Nanobody mutants against a glutaredoxin domain-containing protein

The site posed the problem of covering a surface that was greasy and charged at once. Aliphatic side chains from helices and strands lay among histidines, acids and a lysine, so a binder had to bury hydrocarbon without stranding polar groups. The target was a glutaredoxin domain-containing protein from Alphaproteobacteria, and the binder was a 122-residue nanobody. Nothing here was measured; all structures and outcomes were computed.

Target sequence: MGVEIYTKDSCMFCKKAKEMFQENGIPYQEHDVSTVAKFKAMQDRITGAKTVPQIIIDGHLIGGFEVLDAHKEAIFAKLKKTRASG

Starting nanobody: QVQLVESGGGVVQAGGSLRLSCAASGSSLKYYYAAWYRQAPGNVRRLVAAISPDGGSINYEDSVRGRFTISRDNAENTVSLQMNSLKPEDTAIYYCNVLRVSPLPGGWSVSWGQGTQVTVSS

Computed backbone of the complex, before any changes:
Amino acid sequence: MGVEIYTKDSCMFCKKAKEMFQENGIPYQEHDVSTVAKFKAMQDRITGAKTVPQIIIDGHLIGGFEVLDAHKEAIFAKLKKTRASG
Amino acid sequence: QVQLVESGGGVVQAGGSLRLSCAASGSSLKYYYAAWYRQAPGNVRRLVAAISPDGGSINYEDSVRGRFTISRDNAENTVSLQMNSLKPEDTAIYYCNVLRVSPLPGGWSVSWGQGTQVTVSS
Repeated sequence: MGVEIYTKDSCMFCKKAKEMFQENGIPYQEHDVSTVAKFKAMQDRITGAKTVPQIIIDGHLIGGFEVLDAHKEAIFAKLKKTRASG
Repeated sequence: QVQLVESGGGVVQAGGSLRLSCAASGSSLKYYYAAWYRQAPGNVRRLVAAISPDGGSINYEDSVRGRFTISRDNAENTVSLQMNSLKPEDTAIYYCNVLRVSPLPGGWSVSWGQGTQVTVSS
């Protein structure tokens, strides 16, 4: 069970997504895709991805920052509950 | 798996109205958070509106607040977006999105529709 975030250097929404996880005490694995080769590798794994960040939680694609932010109360309530039970 | 089909897009004059509908099949939306997103050419997909499973929490992007209304009908298994006072900058492909957050570990579900085009002419 874990959080993965695909990011680029100088990406404002990537920074905001990471800060949101940090502020909620949720650890995450960061995948830097600032090179063309790494970005393509992300696209091979995440069909249709054209932007960063891309957020995967427990192996399920959640989406970008806009989805995270839109559903943040639900997402973080579940993540905190799962970890507290753990 | 839940499948989503958007409808209600089209061409409309500025100041006009459209109602988008997102019909779900394969699973009940009762336990899903739902949202509408839009993507204009050359831009990222952005949130327009989101609604909780029971309808008690609703969020709008600032540029549409007061003009757009998200709603859900769990009996008809649909989510709708009423768009009033449309502007040319509302022109985009509109996507329905649903998120279920299961109480079981690892029980996430996210689904997207294929999109419906909205074009607002001046």

Numbering ran sequentially along each chain and followed no antibody scheme. In the starting model, the binder's CDR3 loop reached from the target's helical His71, Ile75 and Lys78 to its strand residues Ile57, His60 and Ile62. The binder's CDR1 contributed Tyr33, and its framework residues Tyr37, Leu47 and Trp112 covered the target's Glu66, Val67 and Ala70. Each mutant was made from, and compared with, the best design so far, called the baseline.

The first mutant carried S102G in CDR3, where the binder's Ser102 had made a backbone hydrogen bond to the target's Lys78. Relative to the baseline, predicted binding improved, and the change was kept. Gly102 only grazed Lys78, so the contacts did not explain the gain. Glycine allows backbone angles that other residues find costly, and it may have relaxed the loop.

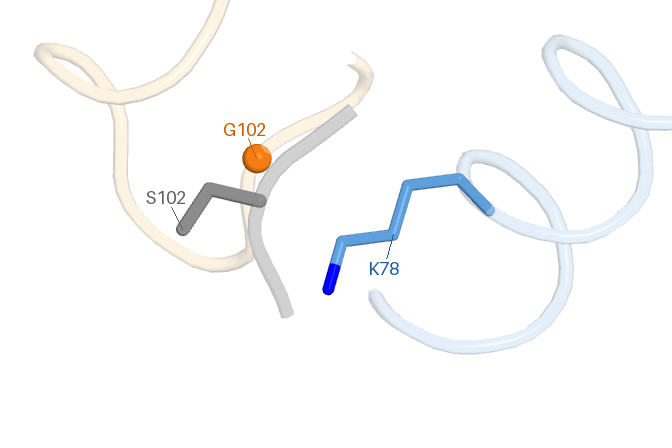
S102G beside the target's Lys78, with the old side chain in gray, the new one in orange and target residues in blue. The close-ups each come from a single predicted structure, whose polar contacts are dashed; the text goes by what most predictions agree on, which may be fewer bonds.

L99Y altered a CDR3 leucine that had packed against the target's His71 and Ile75. The change was computed to be strongly unfavorable and was dropped. No reliable pose emerged, so there were no new contacts to read. A rigid phenol ring was probably too large for the space that leucine filled against the helix.

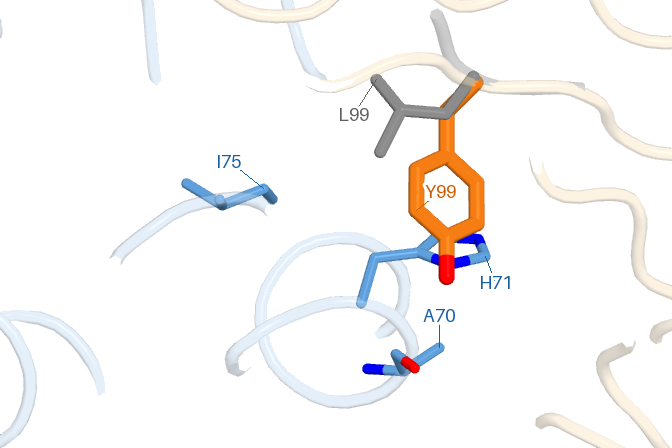
L99Y laid onto the earlier design's pose, with the target's Ala70, His71 and Ile75.

Y33R replaced the CDR1 tyrosine that had rested on the target's His71 and Ala74. With this change, the modelled association seemed to deteriorate, and tyrosine stayed. Arg33 hydrogen-bonded to His71 and still packed on Ala74. The new bond may not have repaid the cost of confining a long, charged side chain there.

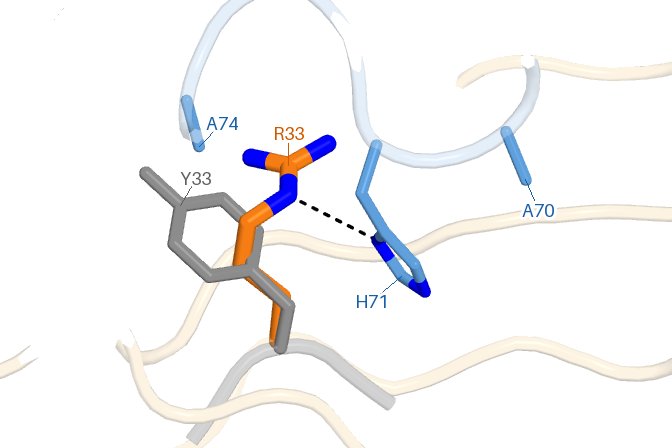
Y33R with the target's Ala70, His71 and Ala74.

Y33W put a different aromatic ring in place of the same tyrosine over the target's His71 and Ala74. Predicted binding fell far below the baseline, and the mutant was set aside. The complex could not be placed with confidence. The wider indole plausibly needed more room than this helical face offered.

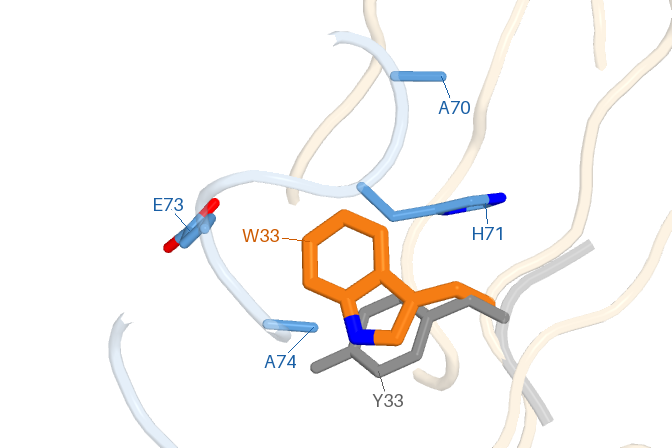
Y33W with the target's Ala70, His71, Glu73 and Ala74.

L29I moved the branch point of a CDR1 side chain that had no steady contact with the target. The prediction was favorable, and this mutant became the baseline. Ile29 made no lasting contact either, but the binder's Val101 now also packed on the target's Ala74. Any benefit was presumably indirect, perhaps through a shift in how CDR1 sat against CDR3.

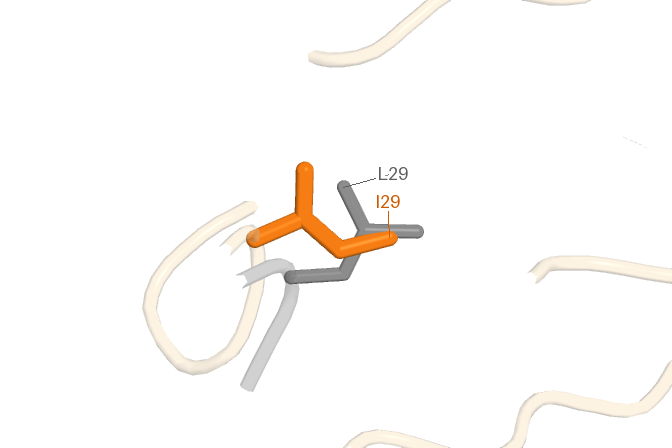
L29I, with no target residue near enough to be drawn.

R100L exchanged charge for hydrocarbon at a CDR3 position that had likewise made no steady target contact. The association seemed to improve in the model, and the change joined S102G and L29I in the baseline. Leu100 did not engage the target, yet the backbones of the binder's Leu104 and Gly107 gained hydrogen bonds to the target's Lys78. Leucine may have favored a loop shape that turned these groups toward the lysine, whose ammonium group is a good partner for carbonyl oxygens.

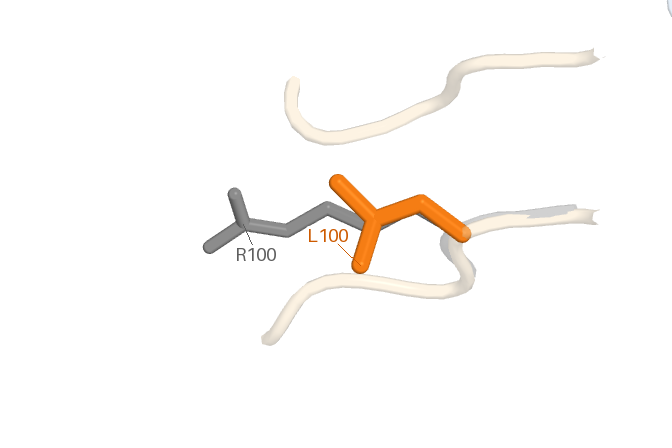
R100L, with no target residue close enough to appear.

G102I added a branched side chain to the binder's Gly102, which in the current baseline made a backbone hydrogen bond to the target's Lys78. Predicted binding deteriorated sharply, so glycine was retained. Ile102 preserved that bond, but the binder's Gly106 lost its bond to the target's His60, and Gly107 lost its bond to Lys78. A side chain here apparently distorted the loop several residues away.

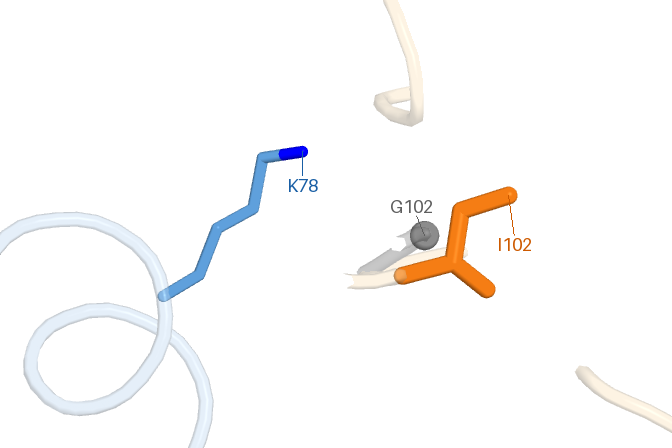
G102I next to the target's Lys78.

G106L replaced the CDR3 glycine whose backbone had hydrogen-bonded to the target's His60. It was computed to be highly unfavorable and was not kept. Leu106 scarcely reached His60, and the binder's Leu104 and Gly107 both lost their bonds to the target's Lys78. New packing of the binder's Val101 on the target's Ile75 did not compensate. The turn probably relied on glycine's backbone freedom.

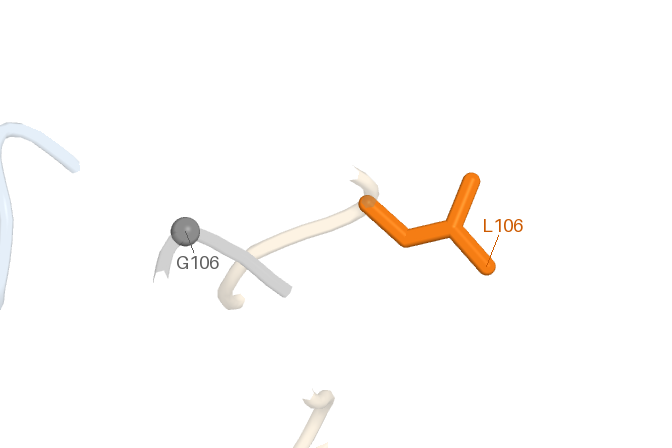
G106L, with the old binder laid onto the new pose and no target residue near enough to be drawn.

L104V shortened a CDR3 residue that had met the target's Lys78 through a backbone hydrogen bond. The modelled association seemed to hold, and the baseline kept leucine. Val104 made the same bond. Since the contact used the main chain, the choice between these two aliphatic side chains likely mattered little.

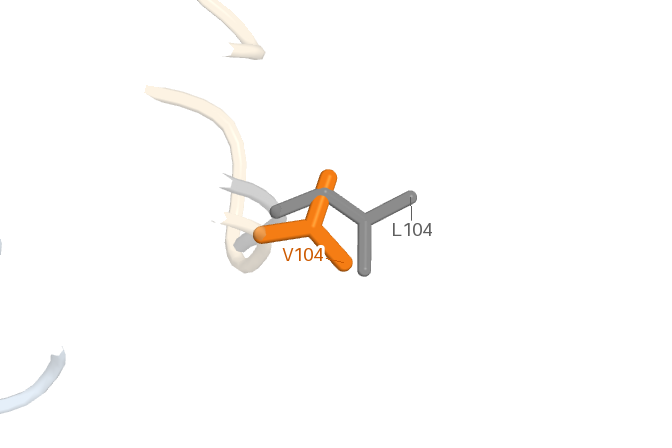
L104V, with no target residue close enough to be shown.

W108A removed the indole of the binder's CDR3 tryptophan. Trp108 had packed against the target's Ile57, Asp58, His60, Ile62, Ile75, Lys78 and Leu79, with a hydrogen bond to Asp58 and a backbone one to His60. Against the baseline, predicted binding was far weaker, and the change was rejected. The binder took a different pose, in which Ala108 only brushed the target's Leu61 and Ile62. A methyl group could hardly fill the hollow between strands and helix, which suggested that the indole had anchored the loop.

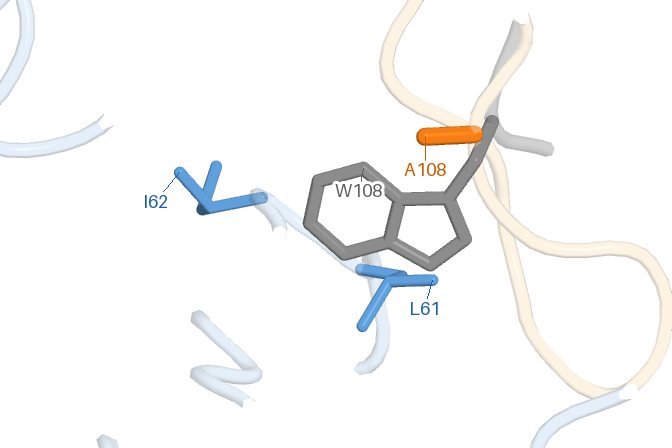
W108A with the target's Leu61 and Ile62, the old binder laid onto the new pose.

G102K placed a flexible, positive side chain on the binder's Gly102, the backbone partner of the target's Lys78. The computed effect was very unfavorable, and the baseline stood. Lys102 kept the local hydrogen bond, while the binder's Gly107 lost its own to Lys78, as it had with isoleucine. Loop strain was again a likely cause, and repulsion between the two lysines may have added to it.

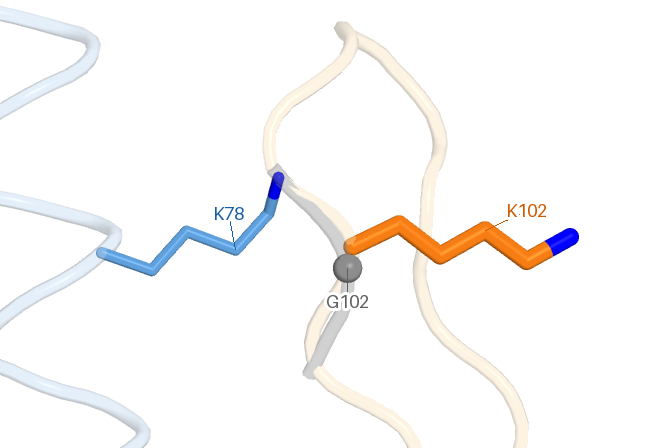
G102K beside the target's Lys78.

W108F offered a smaller aromatic ring where the binder's Trp108 had lain among the target's Ile57, Ile62, Ile75 and Leu79 and bonded to Asp58 and His60. The predicted association seemed to deteriorate greatly, and tryptophan remained. No trustworthy pose was found. Phenylalanine has less surface than tryptophan and no ring NH to donate to an aspartate; either lack could have mattered, and this mutant did not separate them.

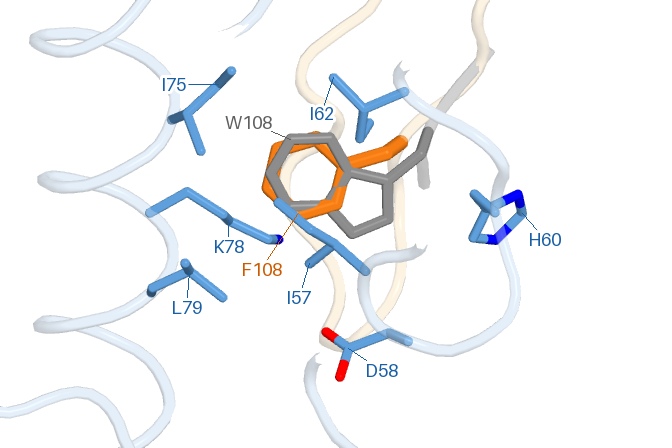
W108F with the target's Ile57, Asp58, His60, Ile62, Ile75, Lys78 and Leu79.

L99Y was tried again, now on the baseline that included L29I and R100L, where the binder's Leu99 still lay against the target's His71 and Ile75. Predicted binding dropped steeply, and the change was discarded. Once more the pose was uncertain. The neighboring Leu100 had apparently made no room for a ring.

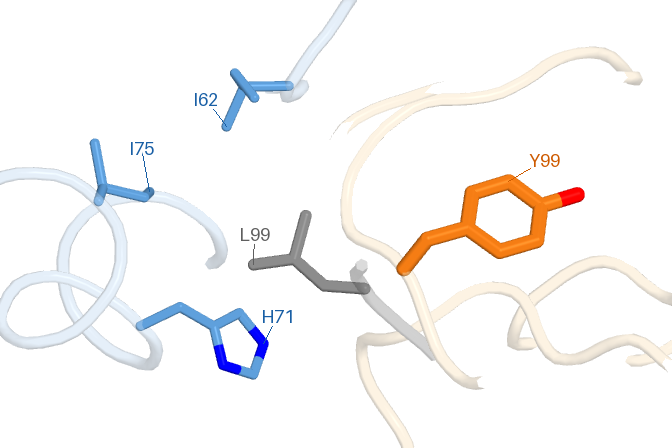
L99Y with the target's Ile62, His71 and Ile75.

Y33S reduced the binder's CDR1 tyrosine, which had covered the target's His71 and Ala74, to a small polar residue. The change had about no net effect in the prediction, and the baseline kept tyrosine. Ser33 touched and hydrogen-bonded to His71. The binder's Tyr37, Ser57 and Asn97 gained hydrogen bonds to the target's Glu66 backbone, Glu73 and His71, respectively. In exchange, Tyr37 left the target's Val67, and the binder's Val101 packing and Gly102 bond to the target's Lys78 were lost. Gains and losses may have cancelled. Taken with arginine and tryptophan, this suggested that the position tolerated a smaller residue more readily than a longer or wider one.

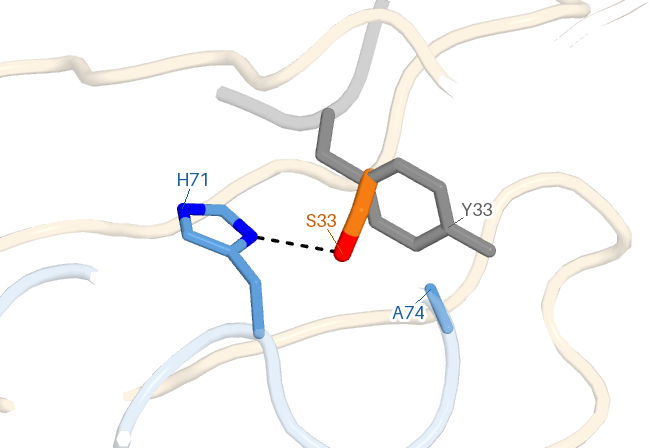
Y33S with the target's His71 and Ala74.

G102M introduced an unbranched, neutral side chain at the binder's Gly102, whose backbone had bonded to the target's Lys78. The modelled association seemed to weaken, and the mutant was not adopted. Met102 retained that bond, but the bonds from the binder's Gly106 to the target's His60 and from Gly107 to Lys78 disappeared. Methionine cost less than isoleucine or lysine, perhaps because it had neither branching nor charge. Every side chain tried here fared worse than glycine, consistent with a constraint on loop shape.

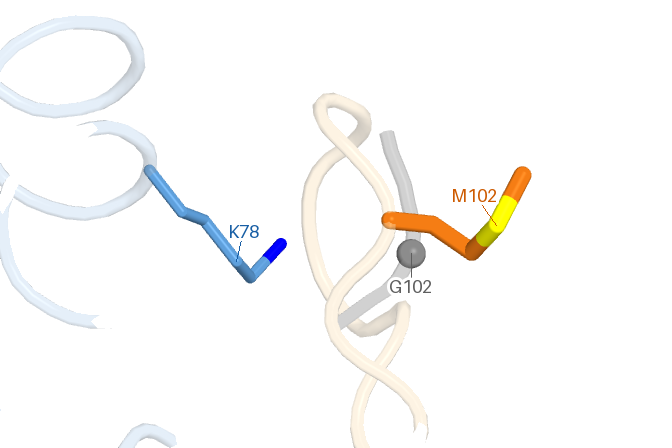
G102M near the target's Lys78.

L99P replaced the CDR3 leucine that had packed on the target's His71 and Ile75 with proline. Relative to the baseline, predicted binding deteriorated severely, and leucine stayed. The model gave no dependable pose. Proline has a shorter reach, lacks a backbone NH and restricts the chain, so it may have spoiled both the packing and the base of the loop. With the tyrosine results, this pointed to a close fit for leucine.

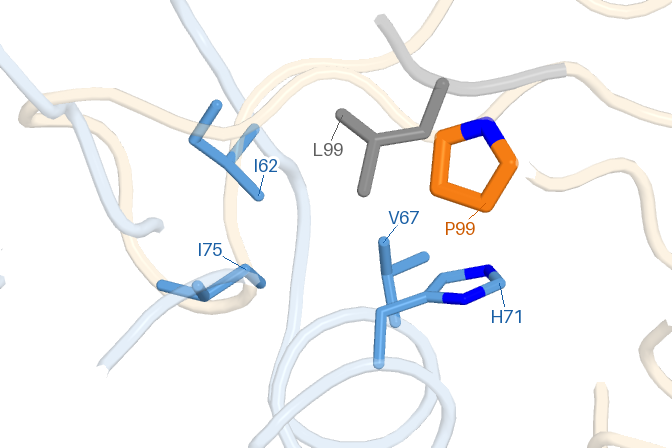
L99P laid onto the earlier design's pose, with the target's Ile62, Val67, His71 and Ile75.

The best design overall carried S102G, L29I and R100L. It was predicted to bind far better than the starting nanobody, with a confidently modelled interface that also included a salt bridge from the binder's framework Arg45 to the target's Glu66.

Final nanobody: QVQLVESGGGVVQAGGSLRLSCAASGSSIKYYYAAWYRQAPGNVRRLVAAISPDGGSINYEDSVRGRFTISRDNAENTVSLQMNSLKPEDTAIYYCNVLLVGPLPGGWSVSWGQGTQVTVSS

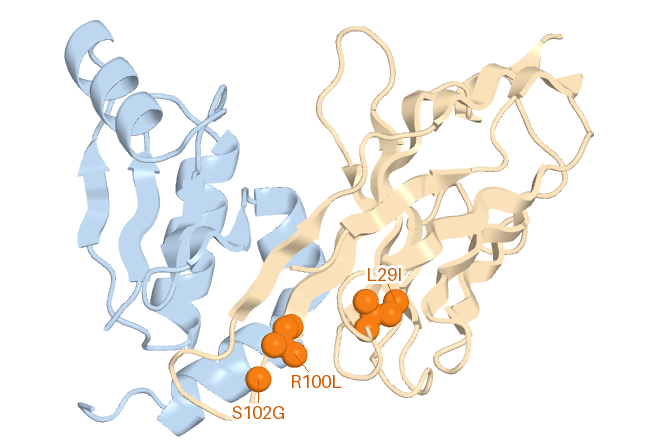
The whole final complex, with the target in pale blue, the binder in pale orange and the side chains that differ from the start as orange spheres.

On this target, the predictions favored a tryptophan at binder position 108, filling the hollow lined by the target's Ile57, Ile62, Ile75 and Leu79 and hydrogen-bonding to its Asp58. They favored leucine at binder position 99 against the target's His71 and Ile75, and tyrosine or serine at 33 beside His71. The target's Lys78 and His60 were best met by the CDR3 backbone, with glycine at binder positions 102 and 106 and either leucine or valine at 104. Away from direct contact, isoleucine at 29 and leucine at 100 were preferred, probably for their effect on loop shape. Framework contacts with the target's Glu66, Val67 and Ala70 completed the interface but were not tested by direct changes. The predictions argued against shrinking the binder's Trp108, adding side chains at 102 or 106, putting tyrosine or proline at 99, and putting arginine or tryptophan at 33.